# Designing a nanobody against a P-II family protein

The target is a nitrogen regulatory protein of the P-II family, from Betaproteobacteria.

Target sequence: MNRPLQTRKLLTIVCEAALEKRLEKELPGFGAHGYTISDARGSGAHGRRDAAWPASANIRVEVLCDEAVAEAVVRHLEAQYFSSYQLVVFLSDVQVLRAEKF

Starting nanobody, numbered sequentially: EVQLVESGGGVVQPGGSLRLSCVASRIDIEFLAMAWYRQTPGNQRDWLATITPEGLTSYADSVKGRFTVSRDNAKNTVYLQMNSLRPEDTALYYCRDLKYDYWGQGTLVTVSS

Predicted complex (target, then binder):
Amino acid sequence: MNRPLQTRKLLTIVCEAALEKRLEKELPGFGAHGYTISDARGSGAHGRRDAAWPASANIRVEVLCDEAVAEAVVRHLEAQYFSSYQLVVFLSDVQVLRAEKF
Amino acid sequence: EVQLVESGGGVVQPGGSLRLSCVASRIDIEFLAMAWYRQTPGNQRDWLATITPEGLTSYADSVKGRFTVSRDNAKNTVYLQMNSLRPEDTALYYCRDLKYDYWGQGTLVTVSS
Repeated sequence: MNRPLQTRKLLTIVCEAALEKRLEKELPGFGAHGYTISDARGSGAHGRRDAAWPASANIRVEVLCDEAVAEAVVRHLEAQYFSSYQLVVFLSDVQVLRAEKF
Repeated sequence: EVQLVESGGGVVQPGGSLRLSCVASRIDIEFLAMAWYRQTPGNQRDWLATITPEGLTSYADSVKGRFTVSRDNAKNTVYLQMNSLRPEDTALYYCRDLKYDYWGQGTLVTVSS
């Protein structure tokens, strides 16, 4: 393939499904206009579990963005959700085609 | 039309300090995340710092501890305080609004003896 790939960030948020609508309202405001939400299940994906942690559905939110947007969203998640919710948040470097779309 | 206008660039010796300003017009930055970038000839713009609407900050490793981003919403302005400047900090510096993706025209910083 002769088309150049460019590096972008993939921001992944694994959290309880109850946060879905709130995240959908907030993410565009940081420049995270495109995201994918999928159902998620697992052990350890949500940090420490205790007996009170709900068995409710979880989601994985994926945002393909640049570093500035990723850092803004991460700082917001830390400030707004980290103390009250179980979130797993991580960044990956990815190679993309059509990077101008992100 | 919406404008972001950077100022405060200039020539400074290594180890010196500069404070850059980014003044926004026809857009209210109060609820916007803002970022600073820099660019050298022939290269892509490099992200330096981001500040959220609530004032939380993040920095690239190359500038962490030396640069500080801040905002004054009453003046519709974002600042970049640059300390301990090095020759490799020589670049054109831009501010950016993350939500609507407006960019300024840049302000030149030259660090040389």

All structures and outcomes here are computed predictions, plausible but not confirmed by measurement.

## 1. T50E and T57I

In the binder's CDR2, Thr50 rests on the target's Ala72, and the backbone of Thr57 hydrogen-bonds to the target's Arg75. True or false: T50E with T57I would weaken binding relative to the template, meaning the best design so far.

Prediction: True, much binding is lost, and the candidate has no reliable placement on the target. Glutamate at 50 may bring an unwelcome charge near the target's Glu71. The starting design remains the template.

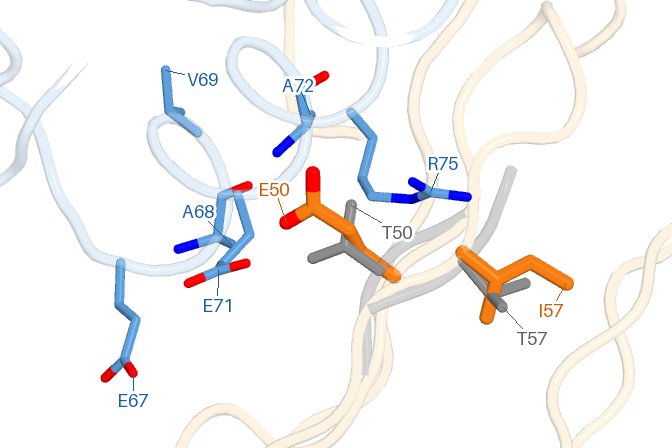
T50E and T57I overlaid on the template's pose near the target's Glu71, Ala72 and Arg75, with old side chains gray, new ones orange and target residues blue. The close-ups each come from a single predicted structure, whose polar contacts are dashed; the description keeps to bonds found in a majority of the models.

## 2. P53I and T57V

The binder's Pro53, in CDR2, grazes the target's Phe30, while Thr57 makes its backbone bond to Arg75. Would P53I with T57V leave the binder binding any differently?

Prediction: Yes, more weakly, and its position becomes uncertain. Removing proline may loosen the loop, though the valine could also be responsible.

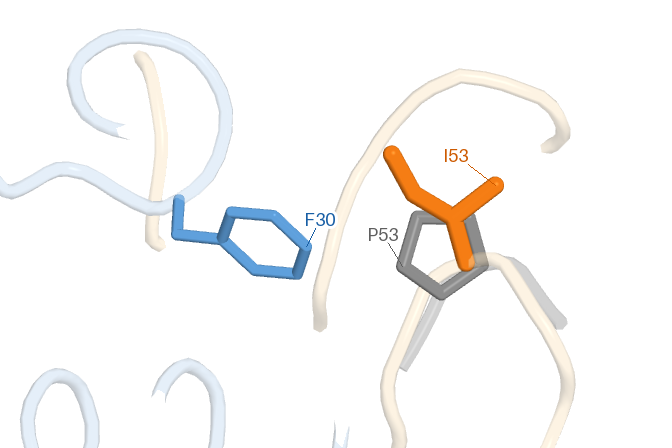
P53I overlaid on the template's pose by the target's Phe30.

## 3. L56I and K99R

The binder's Leu56 lies against the target's Arg75 and Ala79. In CDR3, Lys99 touches the target's Gly29 and forms a backbone hydrogen bond with His33. Can L56I with K99R be regarded as beneficial?

Prediction: No, the pair is highly detrimental, leaving no dependable pose. Both replacements preserve chemical character, so shape may be the problem.

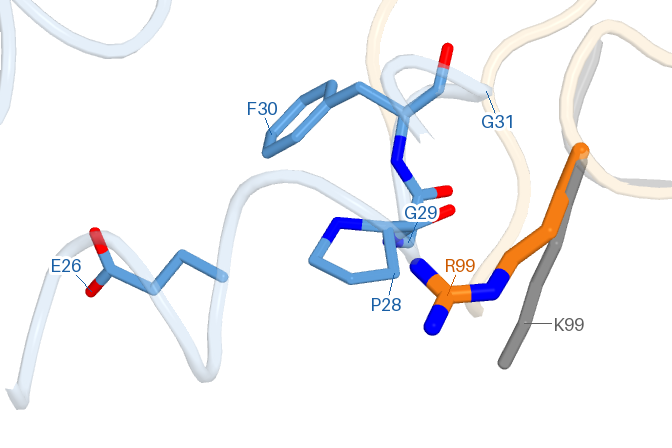
K99R overlaid on the template's pose near the target's Pro28, Gly29 and Phe30.

## 4. A33V and T57P

Ala33, in the binder's CDR1, brushes the target's Phe30 and Ala72, and Thr57 bonds to Arg75 through its backbone. Should A33V with T57P be avoided?

Prediction: Yes, binding drops. Val33 packs against Phe30, and Pro57 keeps the backbone bond. However, the binder's Tyr37 loses the target's Ala68, and its Thr52 loses Phe30 and Ala72. The larger valine may prop the surfaces apart, or proline may reshape CDR2.

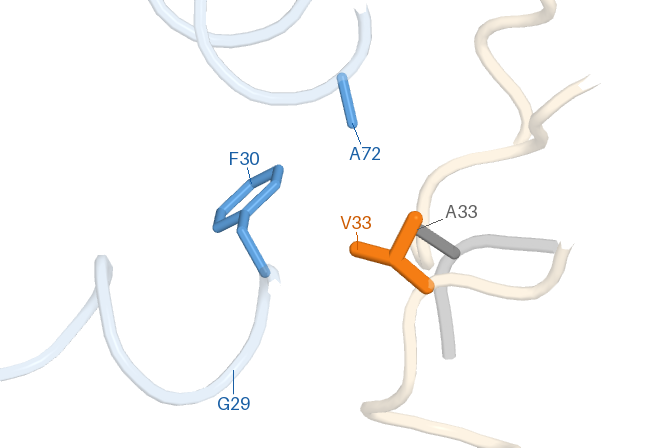
A33V with the target's Gly29, Phe30 and Ala72.

## 5. E54F, L56T and T57Q

Along the binder's CDR2, Glu54 hydrogen-bonds to the target's His76, Leu56 leans on Arg75 and Ala79, and Thr57 holds Arg75 by a backbone bond. Is the candidate with E54F, L56T and T57Q a stronger binder?

Prediction: No, it is far weaker, with no trustworthy binding position. Phenylalanine cannot make glutamate's hydrogen bond, which may account for part of the loss.

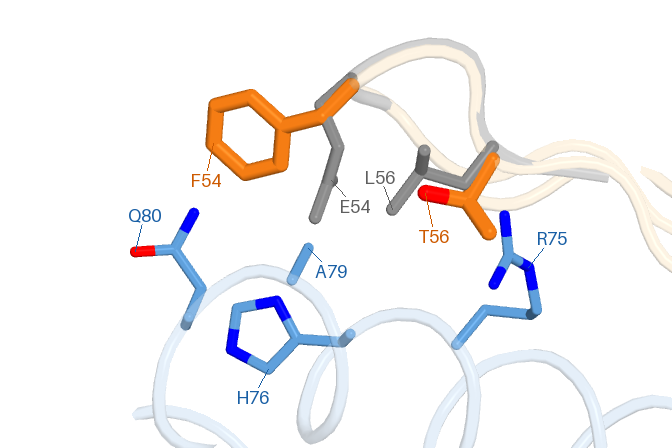
L56T and E54F overlaid on the template's pose along the target's Arg75, His76, Ala79 and Gln80.

## 6. A35S and L98Y

The binder's Ala35, in CDR1, lightly touches the target's Ala68, and Leu98, in CDR3, sits firmly against it. Claim: the candidate with A35S and L98Y binds better than the template. Agree or disagree?

Prediction: Disagree; it binds much worse, and its placement is unresolved. Both replacements add a hydroxyl beside a small nonpolar residue, and tyrosine may also be too bulky.

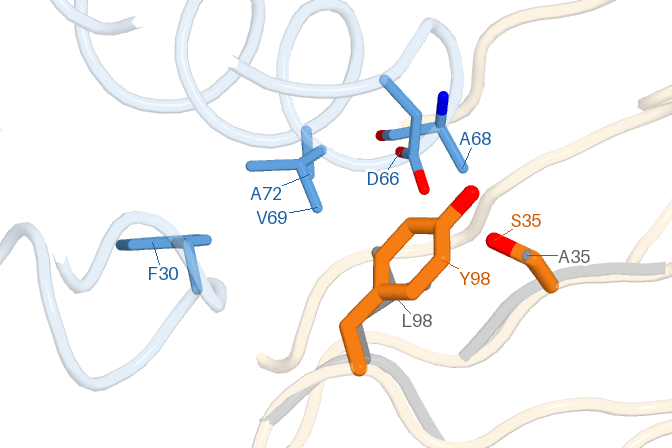
L98Y and A35S overlaid on the template's pose around the target's Asp66, Ala68 and Val69.

## 7. S58G and Y59R

In the binder's CDR2, Ser58 presses on the target's Glu71, while Tyr59 has no lasting target contact. True or false: S58G with Y59R would cost the binder some of its binding.

Prediction: False; it gains a great deal. Gly58 only skims Glu71 and Arg75, and Arg59 just reaches Glu71, but the binder's Thr50 now packs against that glutamate. Glycine may let the target's helix settle closer, and arginine may add attraction to its negative charge, though the two effects cannot be separated. This candidate becomes the template.

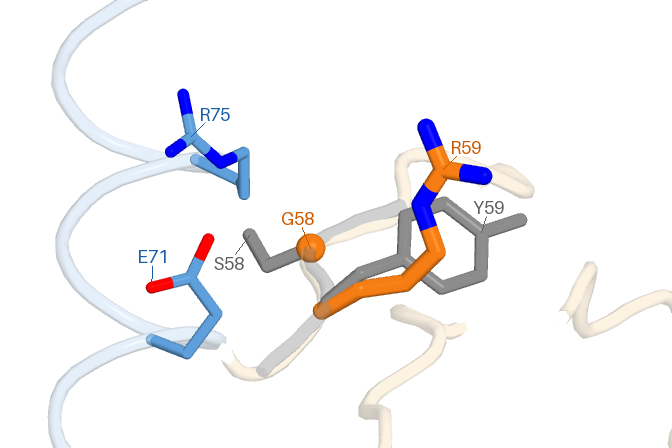
S58G and Y59R beside the target's Glu71 and Arg75.

## 8. L56V, T57D and L98Q

In the new template, Leu56 and the backbone of Thr57 engage the target's Arg75, while Leu98 covers its Ala68 and Val69. Would L56V, T57D and L98Q together change binding?

Prediction: Yes, it becomes much weaker. Val56 still meets Arg75, but Asp57 loses the backbone bond. Gln98 keeps Ala68 and hydrogen-bonds to the backbone of the target's Phe30, while giving up Val69. The binder's Tyr37 loses its contact with Ala68, and Thr50 its hydrogen bond to that residue's backbone. One new polar bond apparently cannot repay these losses.

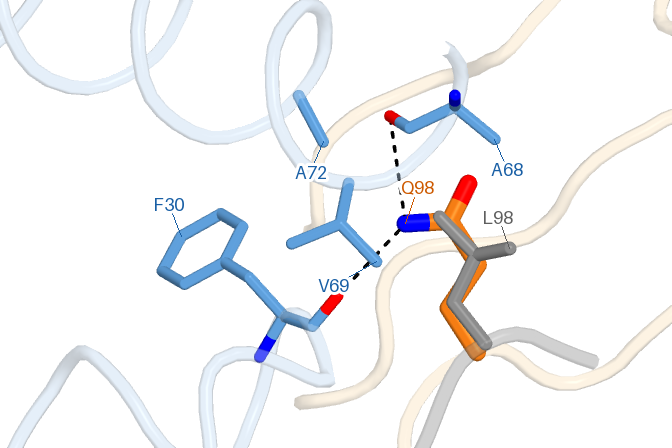
L98Q among the target's Phe30, Ala68, Val69 and Ala72.

## 9. L56I, G58F and R96L

The binder's Leu56 rests on the target's Arg75, Gly58 skims Glu71 and Arg75, and Arg96, in CDR3, forms a salt bridge with Asp66. Do L56I, G58F and R96L together benefit engagement of the target?

Prediction: No, they are very harmful, and no credible pose emerges. Leucine cannot form the salt bridge, and a ring at 58 probably crowds the helix.

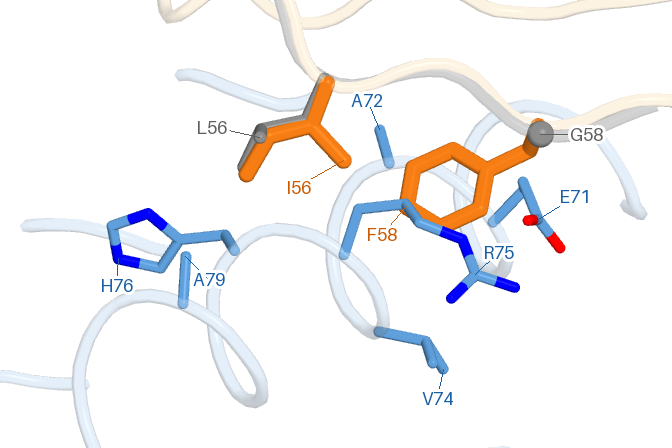
G58F and L56I overlaid on the template's pose by the target's Glu71, Arg75 and Ala79.

## 10. T52Y and R59S

Thr52, in the binder's CDR2, nestles against the target's Phe30 and Ala72, and Arg59 just reaches Glu71. Should T52Y with R59S be avoided?

Prediction: Yes, binding drops steeply, and the arrangement of the complex is uncertain. Tyrosine may overfill the space threonine occupies, while serine removes a positive charge near Glu71.

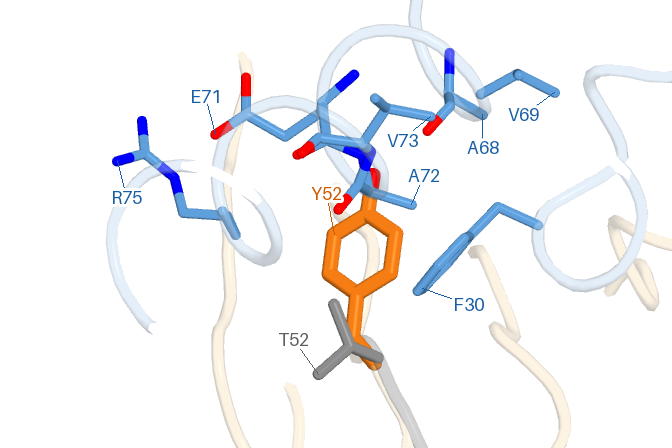
T52Y overlaid on the template's pose by the target's Phe30 and Ala72.

## 11. E54G and G58S

In this template, Glu54 only brushes the target's His76, and Gly58 lightly meets Glu71 and Arg75. Does E54G with G58S make a stronger binder?

Prediction: No, a far weaker one that cannot be placed reliably. Restoring serine may undo part of the earlier gain, but losing the glutamate could matter too.

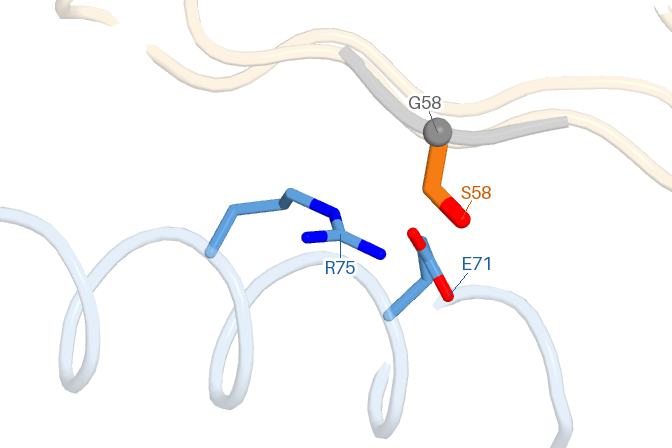
G58S overlaid on the template's pose next to the target's Glu71 and Arg75.

## 12. L56I and L98A

The binder's Leu56 contacts the target's Arg75, and Leu98 spans Ala68 and Val69. Claim: L56I with L98A improves on the template. Agree or disagree?

Prediction: Disagree; binding is much worse, with no well-defined pose. Alanine is probably too short to cover the nonpolar patch, although isoleucine at 56 also appears only in poor candidates.

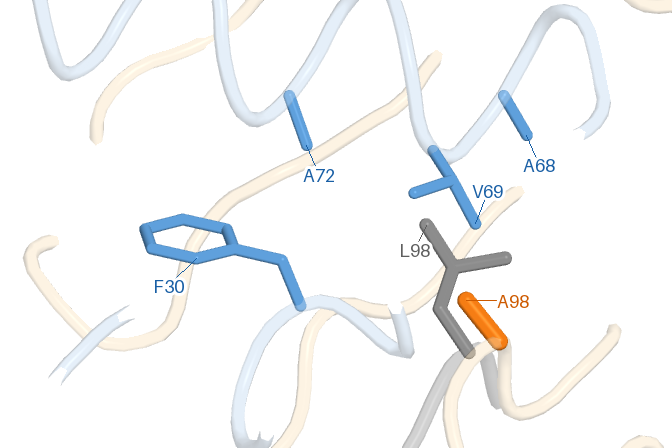
L98A near the target's Phe30, Ala68 and Val69.

## 13. A33V, T57I and G58S

The binder's Ala33 grazes the target's Phe30 and Ala72, Thr57 has its backbone bond to Arg75, and Gly58 skims Glu71 and Arg75. True or false: combining A33V, T57I and G58S would sacrifice binding.

Prediction: True, the loss is large and the binding position doubtful. All three replacements add bulk, which may obstruct a close fit.

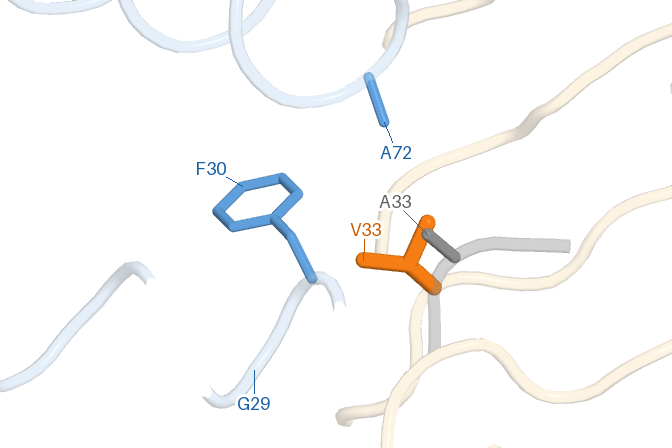
A33V facing the target's Gly29, Phe30 and Ala72.

## 14. A35P and L98I

The binder's Ala35 makes slight contact with the target's Ala68, while Leu98 lies across Ala68 and Val69. Would A35P with L98I bind any differently from the template?

Prediction: Yes, far more weakly, without a convincing pose. Proline lacks a backbone NH and may disrupt the strand carrying position 35. Isoleucine, though nonpolar, may branch in the wrong place.

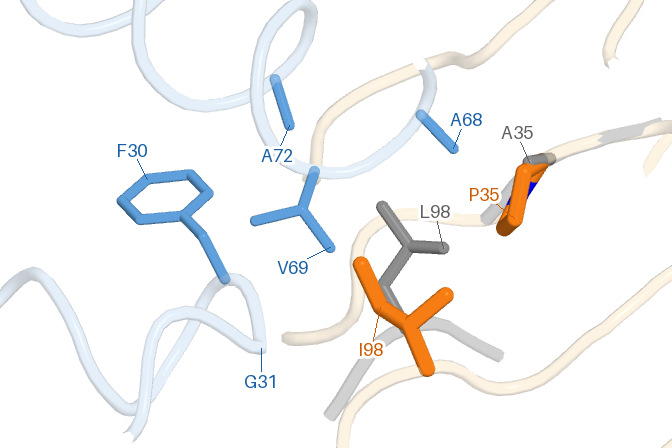
L98I and A35P overlaid on the template's pose near the target's Ala68, Val69 and Ala72.

## 15. T50E and L98F

The binder's Thr50 hydrogen-bonds to the backbone of the target's Ala68 and sits against Glu71 and Ala72. Leu98 covers Ala68 and Val69. Can T50E with L98F be considered helpful?

Prediction: No, the pair is strongly detrimental, and no clear placement is found. Glu50 would probably repel the target's Glu71, and a ring may fit position 98 poorly.

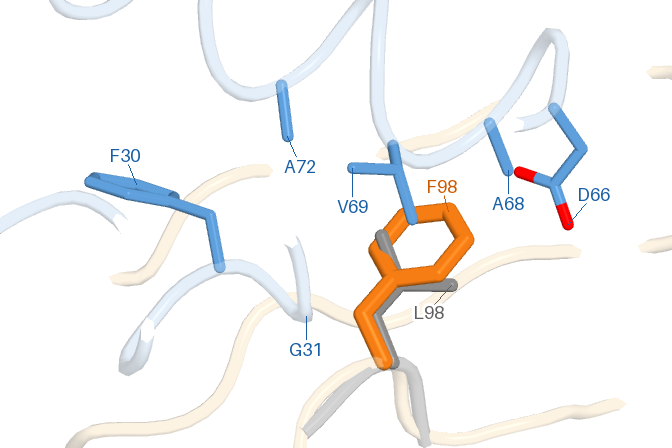
L98F overlaid on the template's pose by the target's Phe30, Ala68 and Val69.

## 16. A35V and E54D

The binder's Ala35 and Glu54 make only glancing contacts, with the target's Ala68 and His76 respectively. Is A35V with E54D best avoided?

Prediction: Yes, binding falls sharply and the pose is unreliable. Such light contacts do not explain the drop, though valine may need too much room or aspartate may lack reach.

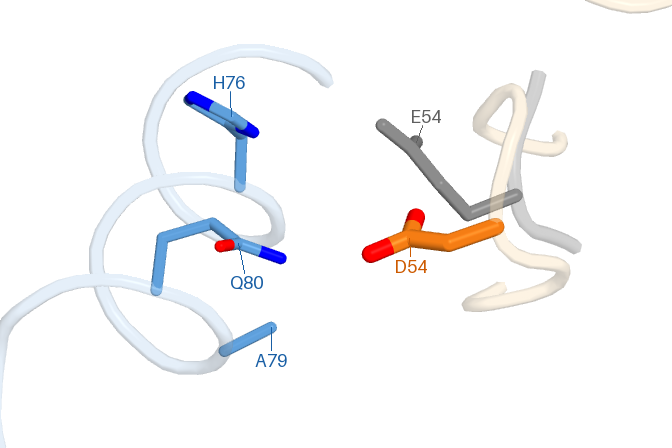
E54D overlaid on the template's pose near the target's His76, Ala79 and Gln80.

## 17. T50V, T52V and L56G

The binder's Thr50 bonds to the backbone of the target's Ala68 and touches Glu71 and Ala72. Thr52 meets Phe30 and Ala72, and Leu56 rests on Arg75. Is the candidate with T50V, T52V and L56G a stronger binder?

Prediction: Yes, stronger. Val50 gives up the hydrogen bond but keeps Glu71 and Ala72. Val52 retains its contacts and adds Arg75, which Gly56 now only brushes. The binder's Ala33 also settles onto the target's Phe30, and its Glu54 onto His76 and Ala79.

Valine is shaped like threonine, with a methyl replacing the hydroxyl, so it plausibly suits the nonpolar surface around Phe30 and Ala72. Glycine may let the loop draw closer. No replacement can be credited alone, and all three enter the template.

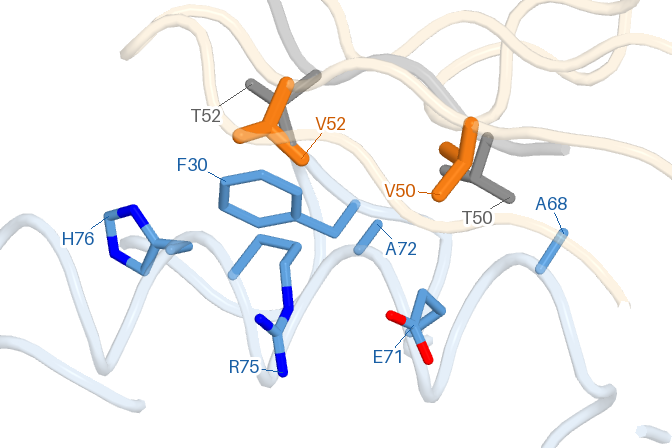
T52V and T50V against the target's Phe30, Glu71, Ala72 and Arg75.

## 18. G56P and G58Y

The binder's Gly56 skims the target's Arg75, and Gly58 skims Glu71. Claim: G56P with G58Y binds better than the template. Agree or disagree?

Prediction: Disagree; it binds far worse and has no dependable position. Proline restricts the backbone and tyrosine adds bulk, either of which could spoil CDR2's close approach.

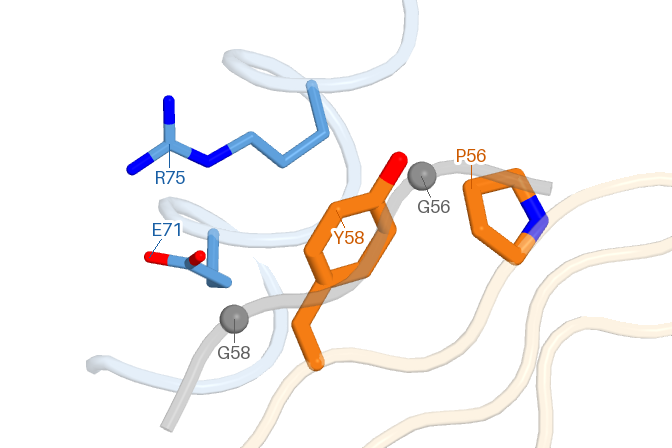
G58Y and G56P overlaid on the template's pose beside the target's Glu71 and Arg75.

## What does this target want from a binder?

Candidate 17 is the best overall, carrying T50V, T52V, L56G, S58G and Y59R. It is predicted to bind far better than the starting design, with a confidently modelled interface.

Final sequence: EVQLVESGGGVVQPGGSLRLSCVASRIDIEFLAMAWYRQTPGNQRDWLAVIVPEGGTGRADSVKGRFTVSRDNAKNTVYLQMNSLRPEDTALYYCRDLKYDYWGQGTLVTVSS

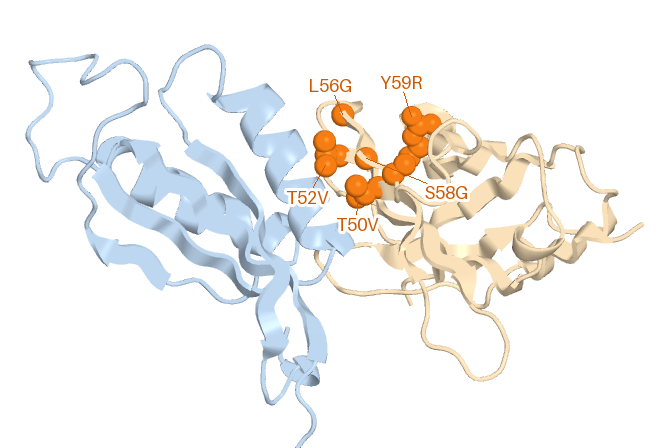
The final complex, with the target pale blue, the binder pale orange and the side chains that differ from the start as orange spheres.

The predictions favor compact, nonpolar side chains against the target's Phe30 and the helix face bearing Ala68 and Ala72. The binder's Ala33, Val52 and Pro53 gather at Phe30, and Val50 and Val52 cover Ala72. Leu98 spans Ala68 and Val69, while the framework's Tyr37 and Trp47 also meet Ala68.

Around this core, the predictions favor keeping the charged residues. The binder's Arg96 pairs with the target's Asp66, Glu54 hydrogen-bonds to His76 and Gln80, and Lys99 rests on Gly29. Glycines at binder positions 56 and 58 appear to leave room for the helix, with arginine at 59 a plausible complement to Glu71.

The predictions disfavor negative charge at binder position 50, rings at 52 or 58, and anything larger than alanine at 33 or 35. Every candidate replacing Thr57 or Leu98 also fares worse. Because replacements always come in combination, these preferences describe a modelled pattern and remain uncertain for any single position.